# Side-chain variants of a minibinder against an ACT domain-containing protein

The binder covered an exposed strand edge, the adjoining sheet face and a neighbouring helix of its target, an ACT domain-containing protein from Anaerolineae. The third strand of this 63-residue minibinder paired with the strand edge, while its helix lay against the target's helix.

Target sequence: MTQSVLTLKLLEPVFGILKLPPTHPFPHWLANVPLYFVARTEDEFSVMCPQAVIPVGLEYSRDWRCLRVHGDLAFDEIGVAARLARPLADAVLSIFVVSTHDRDYVFVAQQDLPKAVAVYESSDFLVIK

Starting binder sequence: RPPRFDVTLIVFRDEGGVVVRTSTVVPDADDRELDAVLAKADASSTDHPEKFVGFLVFIKRRN

All complexes were modelled, so structures and binding outcomes alike were predictions rather than measurements. Each variant was made from, and compared with, the best design up to that point, called the reference. Every swap was in the binder, and swaps were carried forward only when their variant became the reference.

## The end of the paired strand and the flanking sheet

The first swap, R61→L, lay at the end of the binder's third strand, where arginine rested against target V92 and hydrogen-bonded to its backbone. In this variant, the binder's predicted hold on the target was stronger, and it became the reference. Leucine lost that bond but kept the V92 contact and a backbone hydrogen bond to target S94. With no new contact formed, the benefit may have come from removing a long, charged side chain.

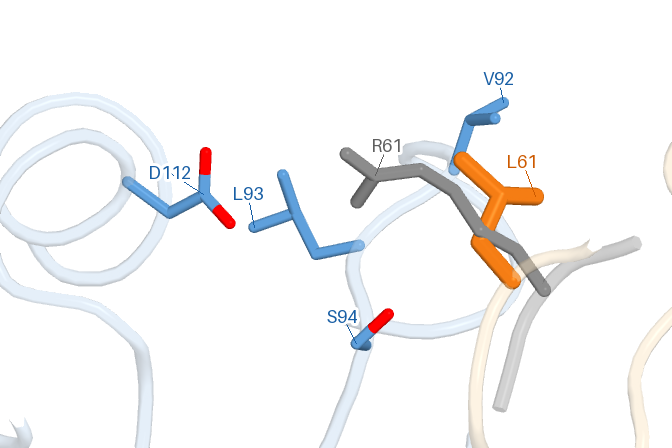
R61→L beside target V92, L93, S94 and D112, with the old side chain gray, the new one orange and target residues blue. The close-ups each come from a single predicted structure, whose polar contacts are dashed; the text goes by what most predictions agree on, which may be fewer bonds.

F5→L replaced a first-strand phenylalanine that lay against A89 of the target helix. Predicted binding moved downward, and F5 was retained. Leucine still reached A89, and binder D31 gained packing against target R86, but the smaller side chain probably filled the space less well than the ring.

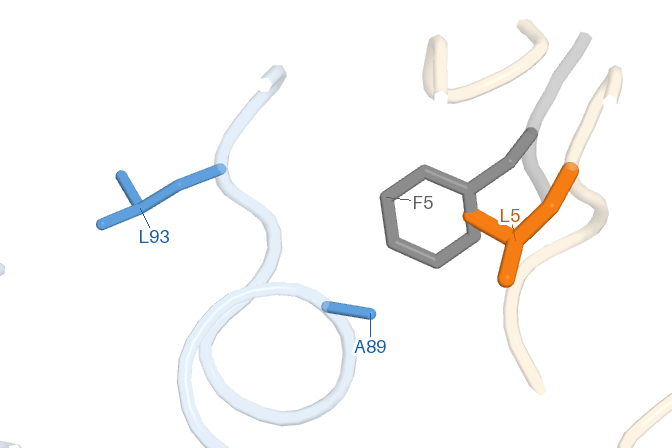
F5→L beside target A89 and L93.

In the second strand, R21→P removed an arginine that touched and hydrogen-bonded to target T41 and formed a salt bridge with target E44. As far as modelled binding went, the swap was highly beneficial, and it joined L61 in the reference. Proline stayed against T41, binder I10 and L56 gained contacts with target T41 and A39 respectively, and binder L34 drew back from target R86. The compact residue may have let the sheets settle closer, outweighing the lost polar bonds.

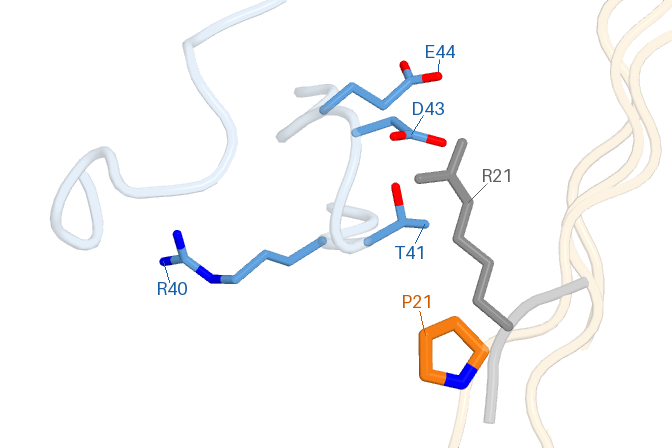
R21→P beside target R40, T41, D43 and E44.

The next variant combined I10→V, L38→R, L56→Y and L61→E. On the target, I10 had touched T41; L38 had touched A81, A82 and A85; L56 had met A39 and V98; and L61 had met V92 and S94. Together the swaps greatly reduced predicted affinity and were discarded. The binder could not be placed reliably. Arginine plausibly suited the alanine patch poorly, but no single swap could be blamed.

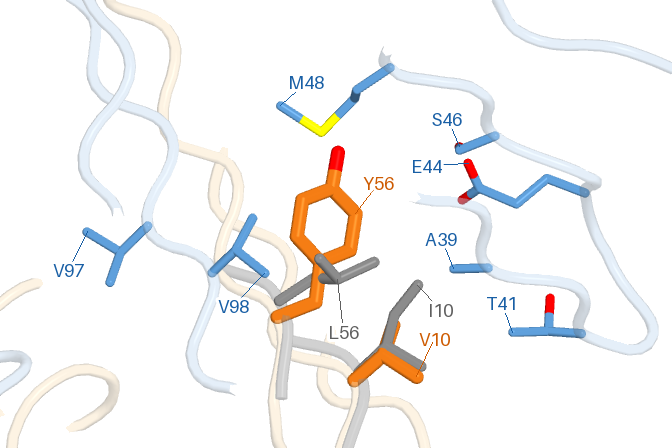
L56→Y and I10→V, laid onto the earlier design's pose, near target A39, T41, M48 and V98.

L61→P exchanged the leucine that touched target V92 and bonded through its backbone to target S94. The binder's computed hold was essentially unchanged, so L61 stayed. Proline, which has no amide hydrogen, lost the bond but lay against target V92, L93 and S94, perhaps an even trade.

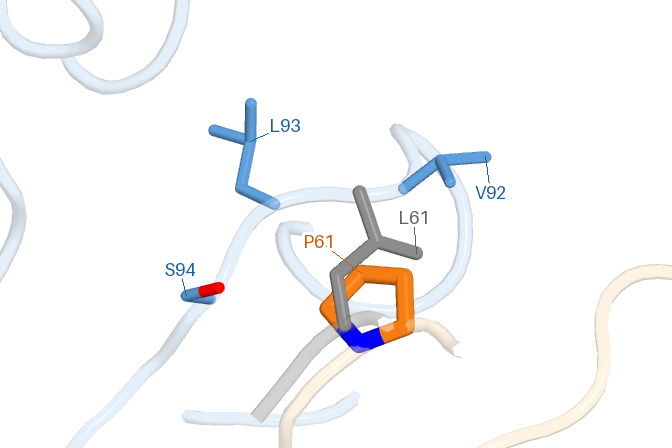
L61→P beside target V92, L93 and S94.

## The facing helices and the middle of the paired strand

L34→P altered a binder helix residue that only grazed target R86 and A89. Predicted binding moved sharply downward, and the swap was dropped. No dependable bound arrangement emerged. Since leucine had made so little contact, the likely cause was proline disrupting the helix that positioned other interface residues.

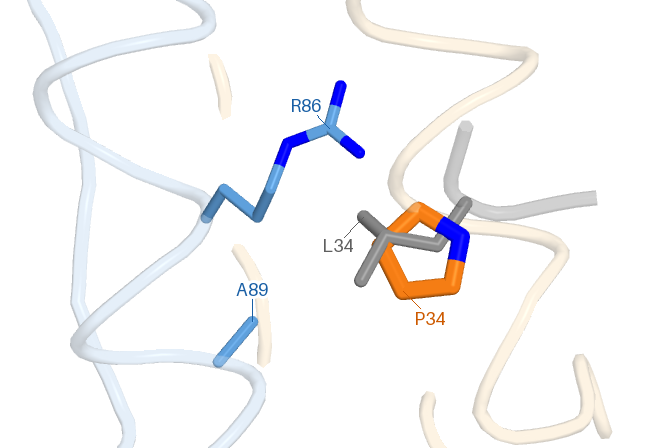
L34→P with target R86 and A89.

V57→L enlarged a third-strand residue whose backbone paired with that of target V97. For modelled binding, the swap was neutral, and the reference stood. The pairing persisted, and binder L57 and F55 both packed against V97. However, binder L38 lost target A81 and A85, and binder D42 lost its packing against target V80, so gains along the strand may have been offset along the helix.

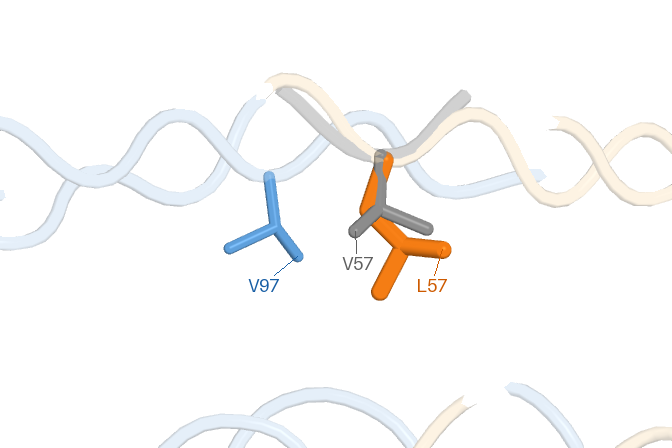
V57→L beside target V97.

D42→E lengthened an aspartate that sat against target G79, V80 and A81 and hydrogen-bonded to the backbone of V80, A81 and A82. The substitution reduced predicted affinity and was not kept. Glutamate preserved those bonds and reached the G79 backbone too, but no longer packed against V80, while binder L38 lost A81. The free amide groups at the start of a helix suit a carboxylate, and the shorter aspartate probably supplied one with a closer fit.

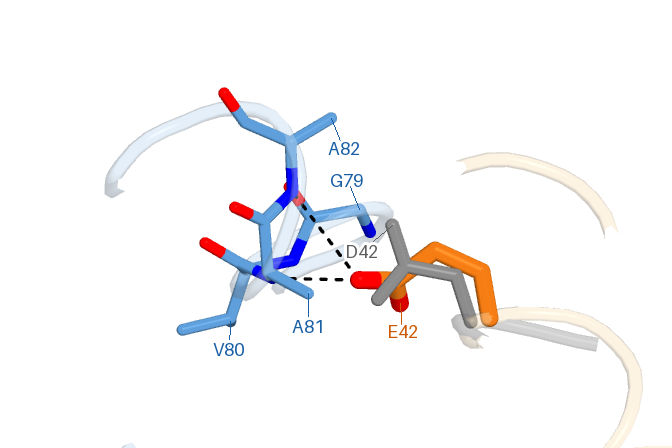
D42→E beside target G79, V80, A81 and A82.

F5→L was then made in the reference carrying P21, again removing the ring from target A89. The binder's predicted hold was much weaker, and F5 remained. Leucine now scarcely reached A89, and binder L38 lost target A81, although binder D31 and L34 gained contacts with target R86. The ring's bulk seemed necessary to seat the binder against this helix.

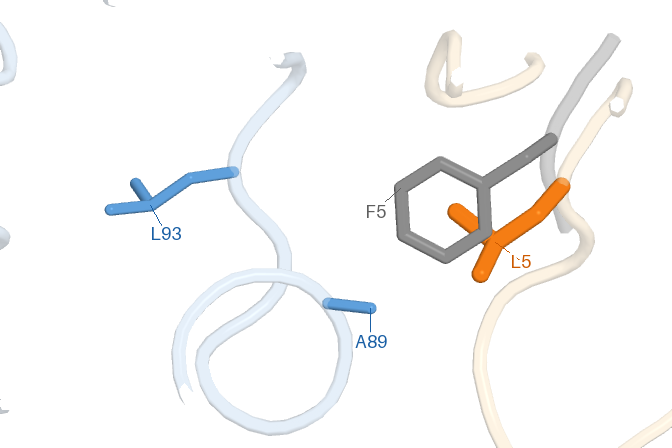
F5→L beside target A89 and L93.

D31→N and L56→W were made together. Binder D31 had formed a salt bridge with target R86, and L56 had touched target A39 and V98. Computed binding moved in neither direction, and neither swap was kept. Asparagine hydrogen-bonded to R86, while tryptophan spread across target F37, V38, A39, S46, M48 and V98. Wider packing may have balanced the lost charge pair, or both changes may have mattered little.

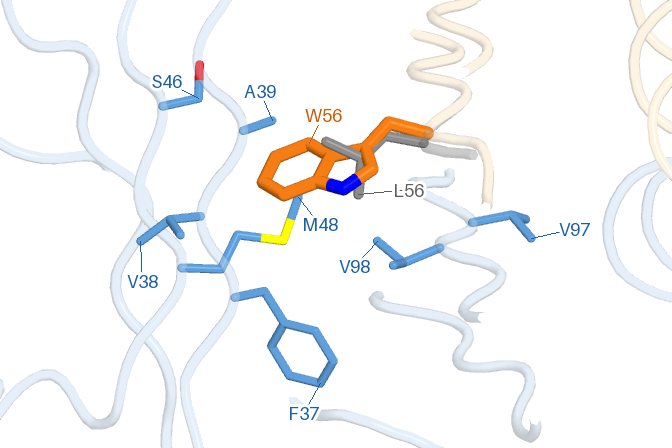
L56→W beside target F37, V38, A39, S46, M48 and V98.

D42→A removed the carboxylate that bonded to the backbone of target V80, A81 and A82. As far as predicted binding went, this was severely detrimental, and D42 was retained. Alanine merely brushed target G79. Binder L38 lost A81, L34 regained target R86, and D31 approached the like-charged target D90. Together with the glutamate variant, this suggested that capping the target helix depended on both the carboxylate and its reach.

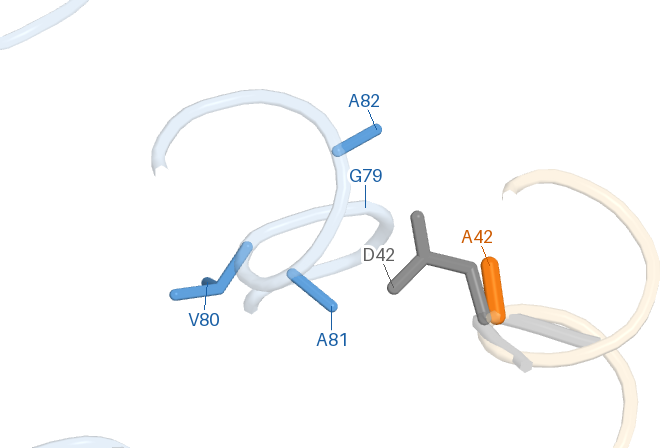
D42→A beside target G79, V80, A81 and A82.

Further along the binder helix, T46→V replaced a threonine in glancing contact with target I78. The substitution was neutral with respect to predicted affinity and was set aside. Valine made no persistent target contact, consistent with a peripheral position.

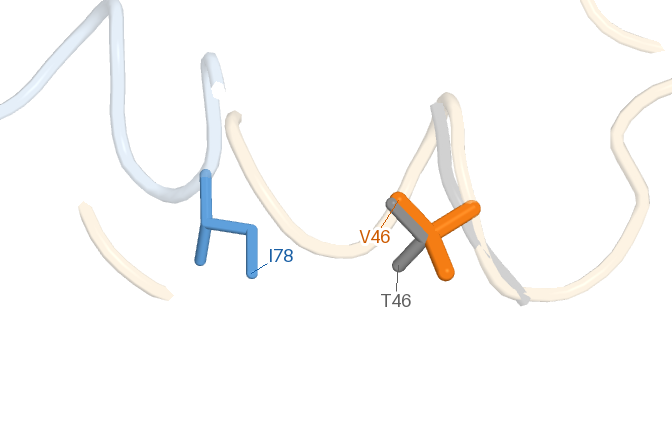
T46→V with target I78.

## Along the strand edge and around the rim

V57→L was next combined with F58→H. Valine had paired with the backbone of target V97, and phenylalanine had rested on target F96. In this variant the modelled hold was stronger, and both swaps entered the reference. Histidine stayed on F96, binder L57 and F55 packed against V97, and binder L34 and L38 met target R86, while some packing on target V80 and A81 was lost. Because V57→L alone had been neutral, histidine probably contributed, by itself or with leucine, though its contacts did not explain how.

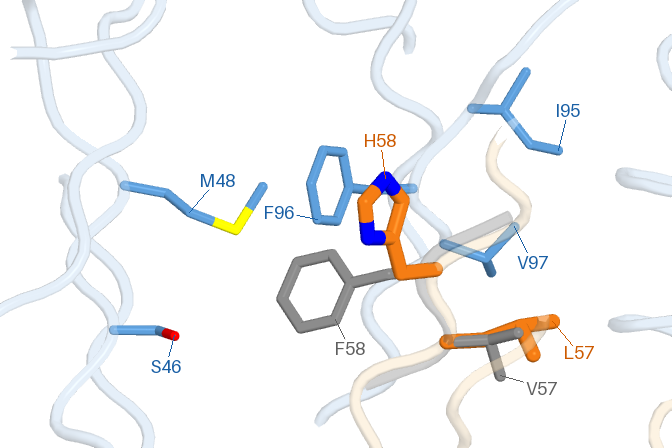
V57→L and F58→H near target S46, M48, I95, F96 and V97.

Another variant paired F5→L with G54→N, changing the ring on target A89 and a glycine that skimmed target S99 and T100. Predicted binding fell steeply, and the reference stood. Leucine touched A89, and asparagine hydrogen-bonded to S99 and T100, but binder V53 lost its backbone pairing with target H101. Binder D31 gained contacts with target R86 while nearing the like-charged D90. The earlier results made F5→L a likely contributor, leaving the effect of asparagine unresolved.

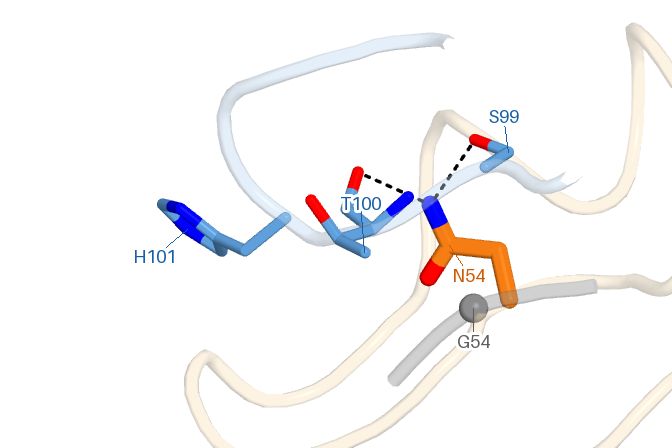
G54→N beside target S99, T100 and H101.

L61→N put a polar side chain where leucine had met target V92 and S94. For expected binding, the swap was neutral, and it was not adopted. Asparagine kept both contacts, binder F55 regained target A81, and binder D31 neared target D90. This suggested that the earlier gain at position 61 owed more to losing arginine than to adding a hydrophobic group.

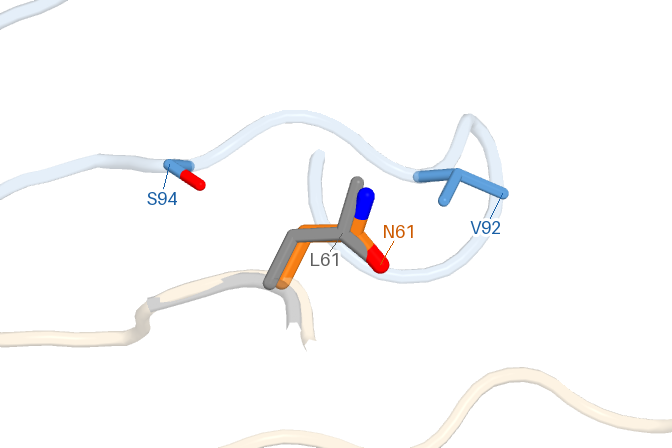
L61→N beside target V92 and S94.

R1→G, S23→V, S45→R and L61→P came together. Of the old residues, only L61 had consistently touched the target, at V92 and S94. The combination enhanced predicted affinity and became the reference. V23 packed against target T41, while R45 hydrogen-bonded to target S99 and formed a salt bridge with target D104. P61 lay along target V92, L93 and S94, binder F55 regained target A81, and G1 made no lasting contact. Since P61 had been neutral in an earlier reference, V23 and R45 were plausible contributors, but neither was tested alone.

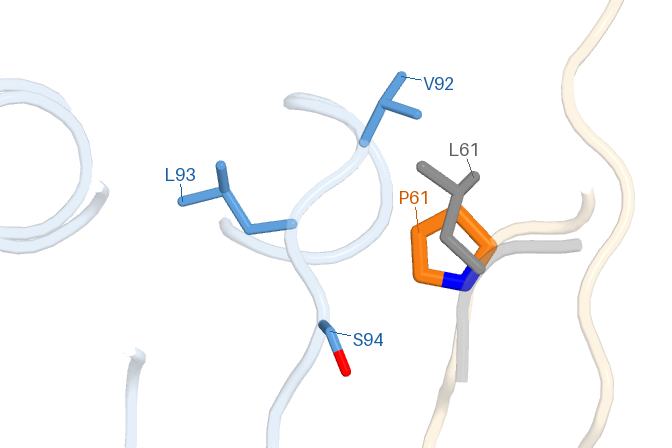
L61→P beside target V92, L93 and S94.

F55→Q replaced a ring that touched target A81, V97 and S99, on a residue whose backbone paired with S99. The binder's predicted hold was about the same, and F55 stayed. Glutamine kept only the S99 contacts, and the hydrogen bonds from binder R45 to S99 and from binder V53 to target H101 disappeared. Backbone pairing at position 55 apparently mattered more than the ring.

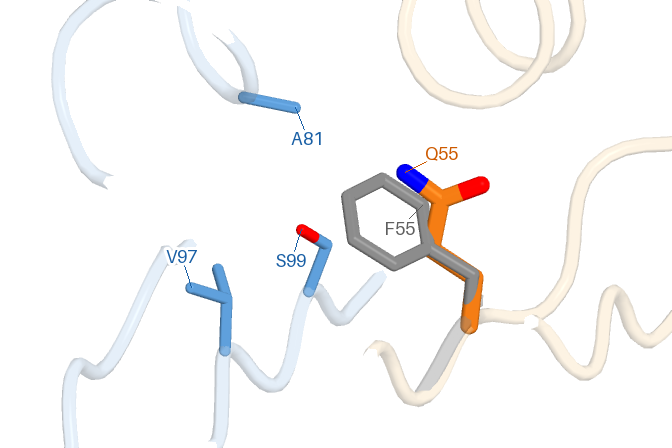
F55→Q beside target A81, V97 and S99.

F55→M exchanged the same ring, on target A81, V97 and S99, for a flexible nonpolar chain. Computed binding showed no clear shift, and the reference was retained. Methionine likewise kept only the packing and backbone bond with S99, supporting the view that this side chain could vary.

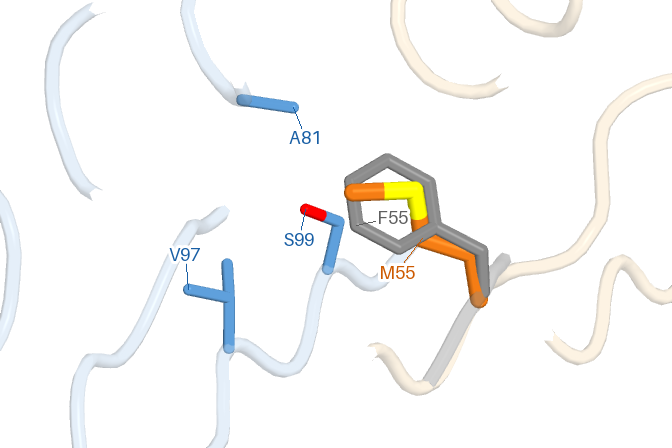
F55→M beside target A81, V97 and S99.

D31→F removed the aspartate's salt bridge with target R86. As far as predicted binding went, the swap was neutral, and it was not carried forward. Phenylalanine lay across target R86, A89 and D90, while binder L34 lost R86. The new packing may have compensated for the charge, particularly as binder D35 still paired with R86.

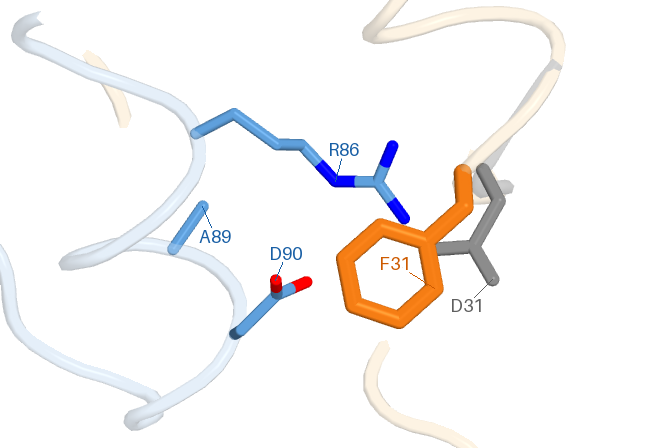
D31→F beside target R86, A89 and D90.

## The interface as a whole

The best design overall carried R1→G, R21→P, S23→V, S45→R, V57→L, F58→H and R61→P. Its predicted binding was far better than that of the start, and its interface was modelled with confidence.

Final binder sequence: GPPRFDVTLIVFRDEGGVVVPTVTVVPDADDRELDAVLAKADASRTDHPEKFVGFLLHIKPRN

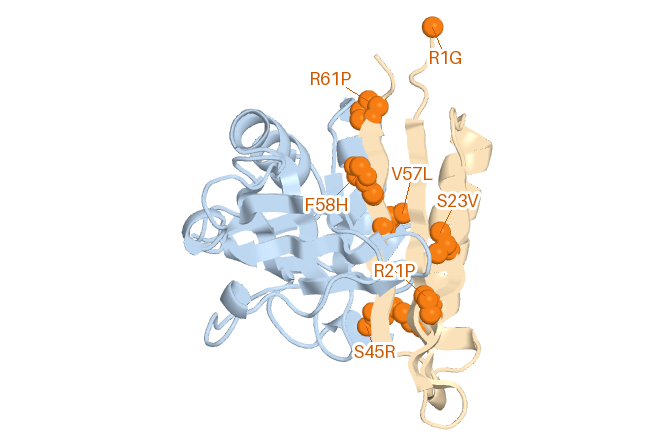
The whole final complex, with the target pale blue, the binder pale orange and side chains that differ from the start as orange spheres.

The predictions favoured a binder whose strand paired, through the backbone of positions 53, 55, 57 and 59, with target H101, S99, V97 and I95. The clearest side-chain preferences were aspartate at binder position 42, capping the target helix, and phenylalanine at 5, against target A89. Compact proline was preferred to arginine at 21, beside target T41. At 61, leucine outperformed arginine, and proline or asparagine served about as well.

Leucine at 57 with histidine at 58 was favoured as a pair, while valine at 23 and arginine at 45, facing target T41 and D104, were supported only as part of a group. The best design also kept leucine at 38 against the target helix and acidic residues near target R86, although binder positions 31, 46 and 55 tolerated change. The predictions argued against proline at helix position 34, against shrinking F5 to leucine, and against lengthening or truncating D42. Additional contacts alone were no assurance of better predicted binding.